Researcher: How does a small helical protein grip a surface where exposed hydrophobic side chains sit among arginines and asparagines? It has to cover the greasy parts while giving the polar groups something in exchange for water. That is the problem at this site on a BolA-like protein from Chaetothyriales.

The target sequence is: MAAPTDTAAEQTQSTTGITPDTLTSTLKSDPTLSPIHVDIQDISGGCGASFAALIVSDAFSGKSALQRNRMVNGILKKEISAVHAWTPRCVTGEQWEKMKGQGS

The starting minibinder, 66 residues long, is: SEREFMERLLKEVRENVKDPEKLYEIGRKYGKEYRKYEEALAQPLYKIFEENEEGQNAFLKGVKEQ

In silico complex, binder last:
Amino acid sequence: MAAPTDTAAEQTQSTTGITPDTLTSTLKSDPTLSPIHVDIQDISGGCGASFAALIVSDAFSGKSALQRNRMVNGILKKEISAVHAWTPRCVTGEQWEKMKGQGS
Amino acid sequence: SEREFMERLLKEVRENVKDPEKLYEIGRKYGKEYRKYEEALAQPLYKIFEENEEGQNAFLKGVKEQ
Repeated sequence: MAAPTDTAAEQTQSTTGITPDTLTSTLKSDPTLSPIHVDIQDISGGCGASFAALIVSDAFSGKSALQRNRMVNGILKKEISAVHAWTPRCVTGEQWEKMKGQGS
Repeated sequence: SEREFMERLLKEVRENVKDPEKLYEIGRKYGKEYRKYEEALAQPLYKIFEENEEGQNAFLKGVKEQ
């Protein structure tokens, strides 16, 4: 019989414990990615089951969208394996400005 | 339409995921249209390829040479 006196303090996050903030912090901590901007939203209505992300980094320069996606997923491997759906959009700073200027 | 194209590309990639030569041909066949939608296709393709970088690289080589 384990005596996990502190287990109850962690019980509120019985699903995943993954939030937009935890994902953002992990990405910003990666020195290779060094993102200019990260915007992650829980698209499962706050259930922590599905996330959409906009990740802006010049480290994506010269890489295809598929390669960029793989790079990000590698950094977040532990986190996104516990999540039902993960939809990153990985762009450079230049692409991001185009998205904002033509988003009508 | 965009959706019909994406579904067709993903089906062909999934059916040939273990055949780099066919993935290369698929990349060449669809490369120009793929580039129009590559951000929307990145996650579905990642799920199909997963750890199969050889297949992913073959597909992307075909796209690049288109």

Modeller: Every structure and binding outcome here is computed, not measured. The binder's second and third helices meet a target helix carrying Ala65, Leu66, Gln67, Asn69, Arg70 and Asn73, beside a strand that includes Trp86, Pro88, Arg89 and Val91. Each candidate is made from the baseline, the best design so far, and compared with it.

Researcher: What do F49L in helix 2 and Q56E in helix 3 do together?

Modeller: Predicted affinity rises, and both enter the baseline. Binder Gln56 hydrogen-bonds to target Arg70, whereas Glu56 forms a salt bridge with it and still touches target Leu66. Binder Leu49 gives up the phenylalanine's contact with Leu66 but gains a backbone hydrogen bond to Arg70, and binder Gln43 leaves target Trp86. The charge pairing plausibly helps, though neither substitution is isolated.

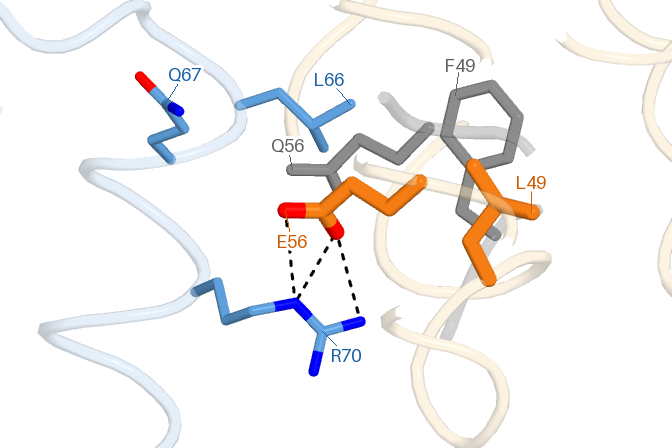
Q56E and F49L near target Leu66, Gln67 and Arg70, with old side chains gray, new ones orange and target residues blue. Only one of the repeated predictions is pictured each time, with dashes for its possible hydrogen bonds; the text goes by what most predictions agree on, which may be fewer bonds.

Researcher: What about E50K, in helix 2?

Modeller: It is predicted to be harmful, so the binder keeps Glu50. Either residue hydrogen-bonds to target Arg70 through the backbone, so the contacts don't explain the loss. A positive charge near that arginine may be unfavorable.

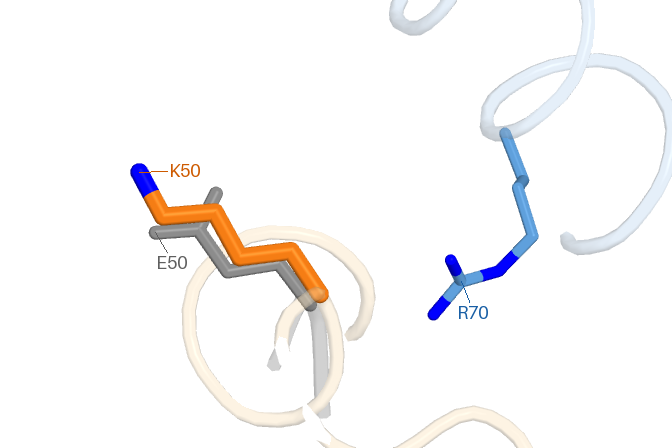
E50K beside target Arg70.

Researcher: And E2R, R14K, E50D and N52P combined?

Modeller: Predicted affinity falls sharply, and the baseline stands. Binder positions 2 and 14, in helix 1, have no stable target contact to lose, while Glu50 bonds to target Arg70 and loop residue Asn52 grazes it. The candidate has no reliable bound arrangement. Proline might distort the loop, but any of the four could contribute.

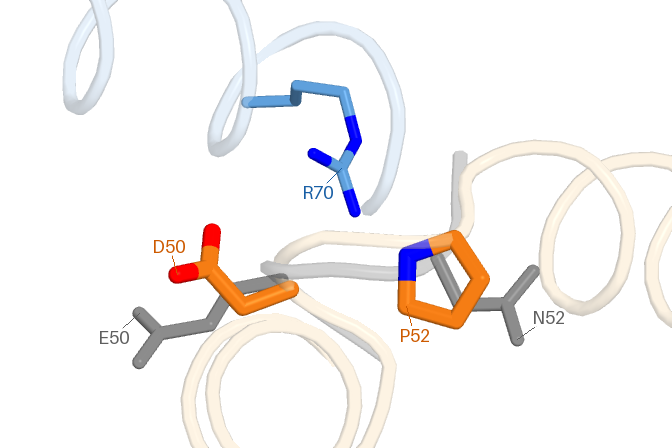
E50D and N52P near target Arg70.

Researcher: How does a candidate with R14K, R35K, E53K and E56Q fare?

Modeller: The set is predicted to be harmful and is dropped. Binder Gln56 trades the salt bridge with target Arg70 for a hydrogen bond, and Lys53 only brushes the arginine that Glu53 rests against. The binder also loses its backbone bonds from positions 49 and 50, and Leu45's contact with target Leu66. Positions 14 and 35 stay off the interface, so a looser hold around Arg70 seems the likely cause.

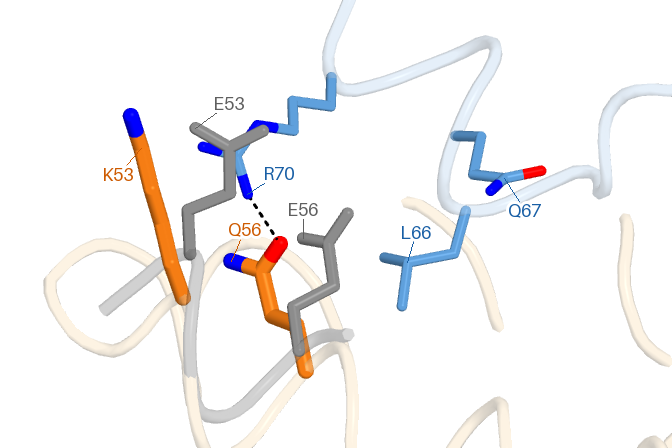
E56Q and E53K with target Leu66, Gln67 and Arg70.

Researcher: What follows from Q43L, N52Y, E53Y and E56R?

Modeller: A large fall in predicted affinity, so none is kept. In the baseline, binder Gln43 hydrogen-bonds to target Asn69, while Asn52 skims target Arg70, Glu53 leans on it and Glu56 pairs with its charge. The candidate cannot be placed with confidence. Leucine lacks a polar side chain and Arg56 would face another positive charge, both plausible liabilities.

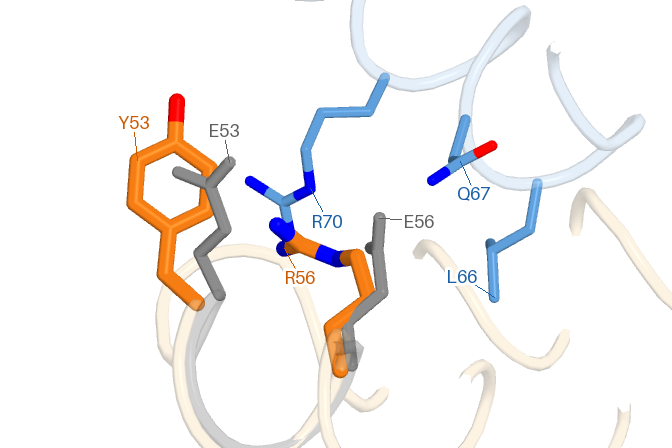
E56R and E53Y, laid onto the baseline's pose, near target Leu66, Gln67 and Arg70.

Researcher: Suppose E50D comes with N52Y.

Modeller: Predicted affinity falls, leaving the baseline unchanged. Binder Asp50 retains the backbone bond to target Arg70 and adds a salt bridge to target Lys77, while Tyr52 loses the asparagine's faint touch on Arg70. The contacts don't clearly account for this result, and an extra salt bridge is no guarantee of a gain.

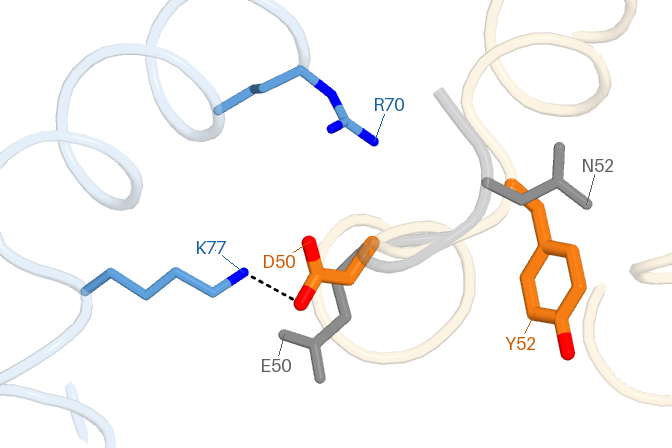
E50D and N52Y with target Arg70 and Lys77.

Researcher: What about E39Y and A42G, both in helix 2?

Modeller: They are predicted to be very harmful and are discarded. In the baseline, binder Glu39 lightly touches target Ala65 and Arg89, and binder Ala42 nestles against target Ala65 and Asn69. No dependable pose emerges for the candidate. Glycine removes a methyl group and tends to destabilize helices, which could matter, but its effect can't be separated from tyrosine's.

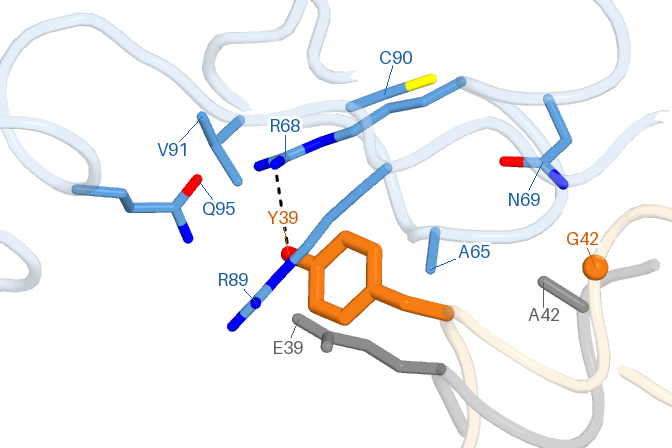
E39Y and A42G near target Ala65, Asn69, Arg89 and Val91.

Researcher: What does E53K do alone?

Modeller: It is predicted to be helpful, and joins the baseline. Binder Lys53, in helix 3, lies against target Arg70 as the glutamate does, and binder Gln43 gains a contact with target Pro88. That suggests a subtle change in seating, since charge alone would hardly favor lysine beside arginine. The earlier loss in a group containing E53K therefore seems to depend on its companions.

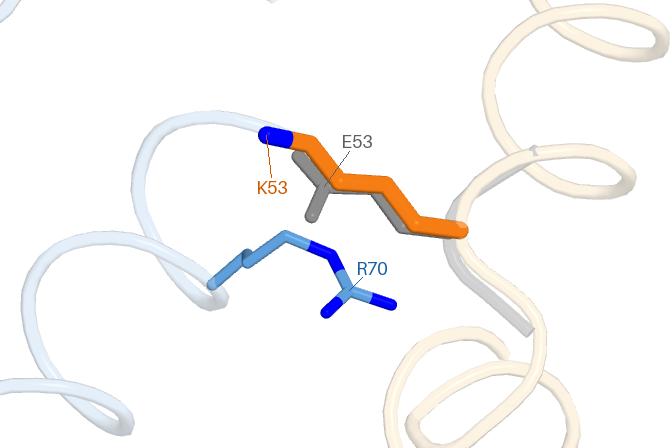
E53K beside target Arg70.

Researcher: And Y46E in helix 2 with L60Y in helix 3?

Modeller: Predicted affinity falls steeply, so both are left behind. Binder Tyr46 lies across target Arg70 and Asn73, and binder Leu60 covers target Leu66 and Gln67. With both replaced, the binding geometry is uncertain. Losing a broad ring at 46, adding one at 60, or both could be responsible.

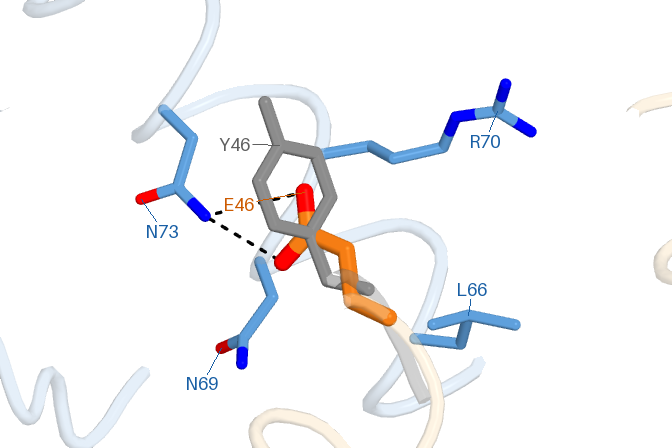
Y46E among target Leu66, Asn69, Arg70 and Asn73.

Researcher: How does L49Q compare?

Modeller: It is predicted to be strongly harmful, and Leu49 stays. The binder's backbone bond from this position to target Arg70 dwindles to a glancing contact. Glutamine has the same backbone atoms, so the effect is presumably indirect: leucine may help position this stretch of helix.

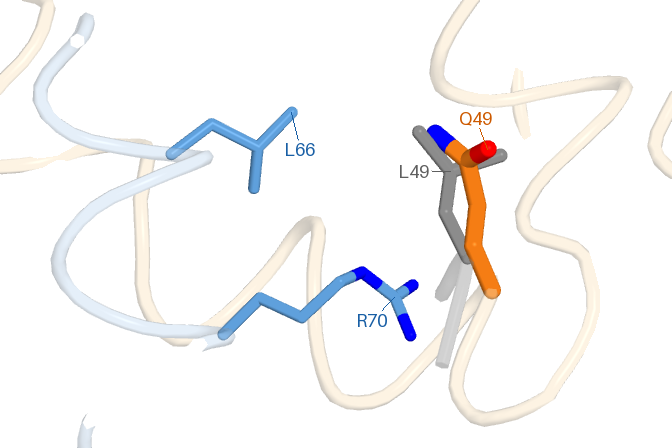
L49Q near target Leu66 and Arg70.

Researcher: What happens with E56D?

Modeller: Predicted affinity falls a long way, so Glu56 remains. That binder glutamate touches target Leu66 and forms a salt bridge with target Arg70, whereas the aspartate candidate has no trustworthy pose. Aspartate has the same charge but is one methylene shorter, which suggests that reach matters here.

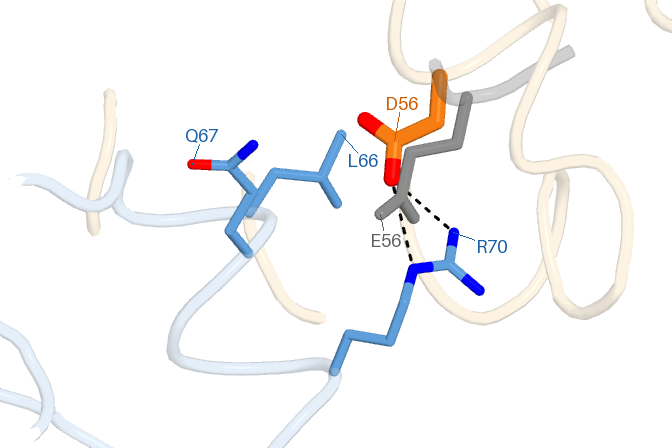
E56D with target Leu66, Gln67 and Arg70.

Researcher: And L49F with E56Q, restoring the starting residues?

Modeller: The reversal is predicted to be very harmful and isn't adopted. Binder Leu49 and Glu56 both engage target Arg70, and without them the complex is poorly defined. This candidate differs from the start only by Lys53, so that lysine's benefit may depend on one or both of them.

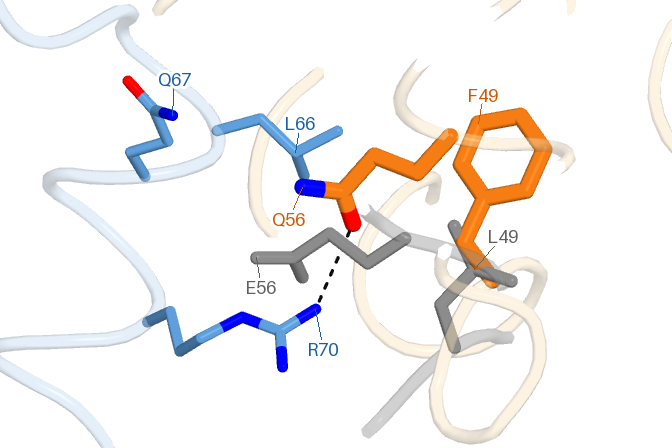
E56Q and L49F near target Leu66, Gln67 and Arg70.

Researcher: What do L45F and L49D do in helix 2?

Modeller: Predicted affinity falls, and the baseline holds. Binder Phe45 contacts target Leu66 as the leucine does, and binder Tyr34, Ala42 and Phe59 now touch it too. However, Asp49 scarcely reaches target Arg70, losing the backbone bond, and binder Glu38 loses its hydrogen bond to the backbone of target Ala65. The extra packing apparently fails to compensate.

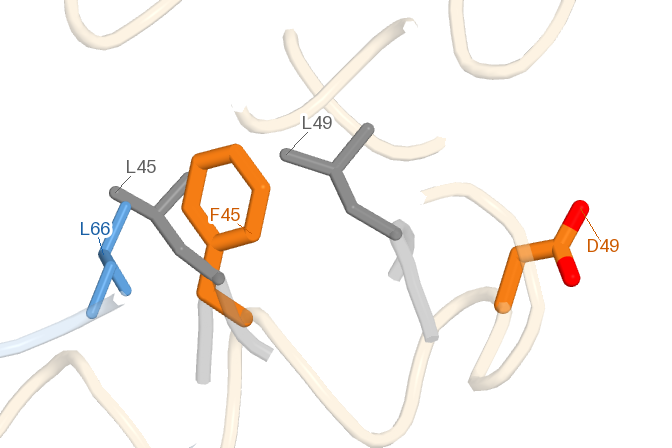
L45F and L49D around target Leu66.

Researcher: What about L60Y by itself?

Modeller: It is predicted to be severely harmful, so Leu60 is retained. The binder's leucine fits against target Leu66 and Gln67, while tyrosine leaves no convincing docked structure, perhaps because its ring is too bulky. Since this substitution suffices for a large loss, its earlier pairing says little about Y46E.

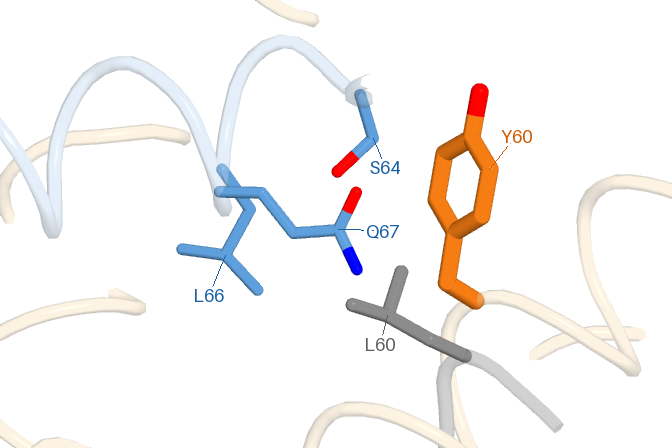
L60Y beside target Ser64, Leu66 and Gln67.

Researcher: And E4A, in helix 1?

Modeller: That is predicted to be harmless, with affinity about unchanged. Neither glutamate nor alanine at this binder position makes a lasting target contact, which fits the outcome. The baseline keeps Glu4.

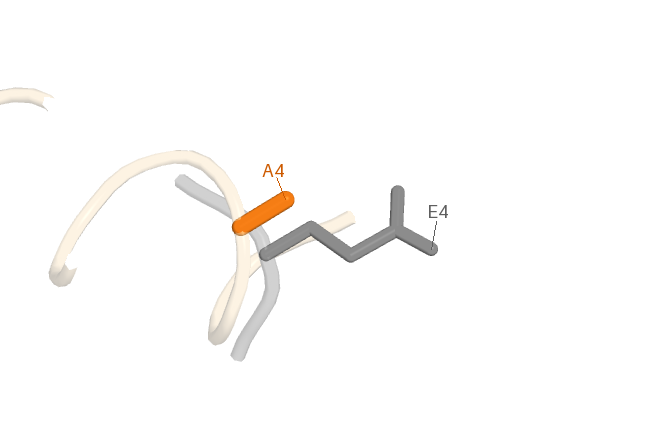
E4A, with no target residue close enough to be drawn.

Researcher: How do Q43I, L49I, E56Y and L60A fare together?

Modeller: Predicted affinity falls heavily, and none carries forward. Binder Gln43 hydrogen-bonds to target Asn69 and Asn73 and touches Pro88, while the binder's Leu49, Glu56 and Leu60 between them hold target Leu66, Gln67 and Arg70. The candidate's placement is unresolved. It sheds an amide, a charge and some aliphatic surface at once, so no single cause stands out.

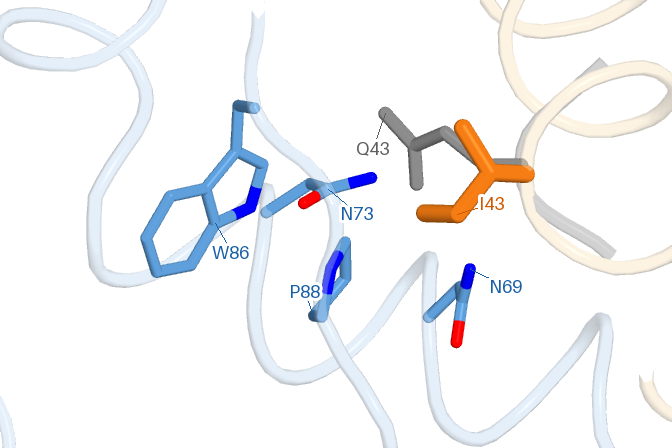
Q43I, laid onto the baseline's pose, near target Asn69, Asn73, Trp86 and Pro88.

Researcher: What is the effect of A42I?

Modeller: It is predicted to be highly harmful, so alanine stays. Binder Ile42 keeps the contacts with target Ala65 and Asn69 and adds Leu66, but binder Gln43 loses its hydrogen bond to target Asn73. The larger, branched side chain may disturb a close fit between the helices.

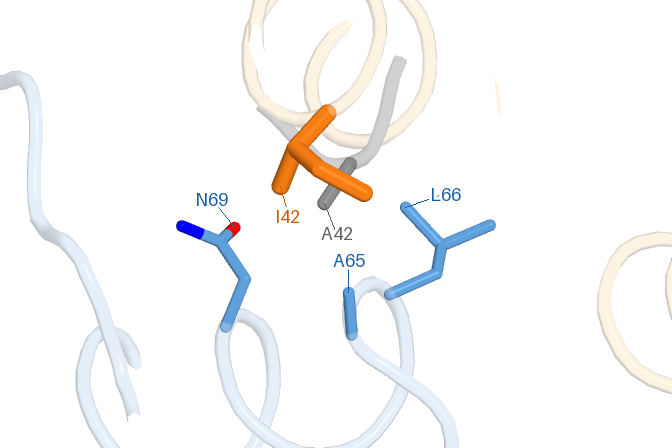
A42I against target Ala65, Leu66 and Asn69.

Researcher: What about E39F, K47L, E50K and N57D?

Modeller: Predicted affinity rises sharply, and all four enter the baseline. Binder Glu39's salt bridge with target Arg89 gives way to a phenylalanine lying against target Ala65, Arg89 and Val91, spanning helix and strand. Binder positions 47 and 57 have no persistent target contact before or after, and Lys50 preserves the backbone bond to target Arg70.

A ring can cover small hydrophobic residues and an arginine's carbon chain, making Phe39 a plausible explanation, especially as E50K alone is predicted to be harmful on an earlier baseline. Still, no candidate isolates it, so the gain belongs to the group.

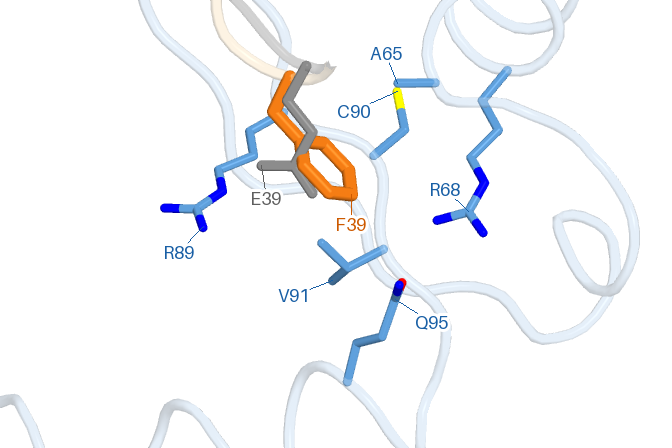
E39F near target Ala65, Arg68, Arg89 and Val91.

Researcher: And A42S?

Modeller: Predicted affinity falls greatly, and Ala42 is kept. Binder Ser42 maintains alanine's contacts with target Ala65 and Asn69 and even adds a hydrogen bond to Asn69, so the contacts don't explain the loss. Burying a hydroxyl may cost more than the bond repays, and serine, like glycine and isoleucine, favors helices less than alanine does.

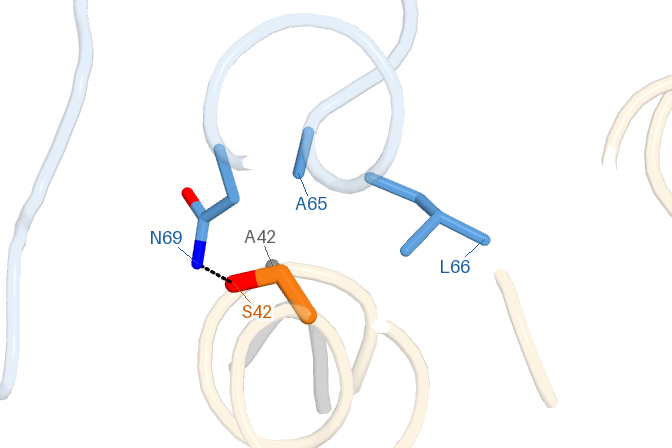
A42S against target Ala65, Leu66 and Asn69.

Researcher: Which design comes out best overall?

Modeller: The one carrying E39F, K47L, F49L, E50K, E53K, Q56E and N57D. Its predicted affinity is far above that of the start, and its interface is modelled with confidence.

Its sequence is: SEREFMERLLKEVRENVKDPEKLYEIGRKYGKEYRKYEFALAQPLYLILKENKEGEDAFLKGVKEQ

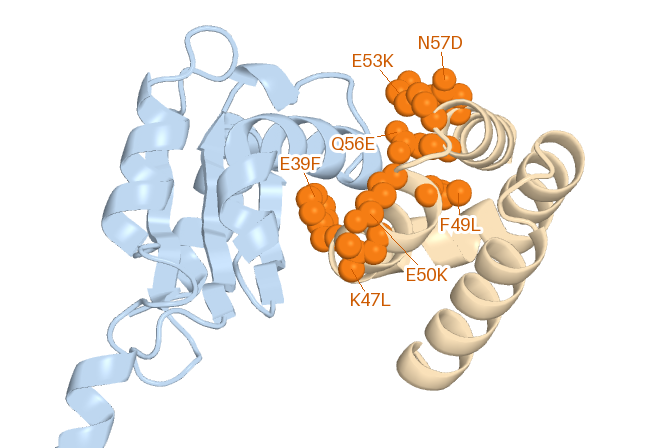
The whole final complex, with the target pale blue, the binder pale orange and side chains that differ from the start as orange spheres.

Researcher: So what does this target want from a binder?

Modeller: The predictions favor surrounding target Arg70. The binder does that with a glutamate at 56 long enough to pair with it, Tyr46 and Lys53 alongside, and backbone bonds from 49 and 50, with leucine preferred at 49. Target Leu66 is covered by the binder's aliphatic Leu45 and Leu60.

Along binder helix 2, they favor a small, nonpolar alanine at 42, flanked by hydrogen-bonding side chains: Glu38 for the backbone of target Ala65, and Gln43 for target Asn69 and Asn73. An aromatic Phe39 reaching the target strand belongs to the best combination, though its own share is uncertain.

They disfavor shortening the acid at 56, glutamine at 49, tyrosine at 60, and a bulkier or more polar residue at 42. Every combination that removes the negative charge at 56 also loses predicted affinity. Added contacts alone are a poor guide here, since several candidates gain one and are still predicted to bind less well.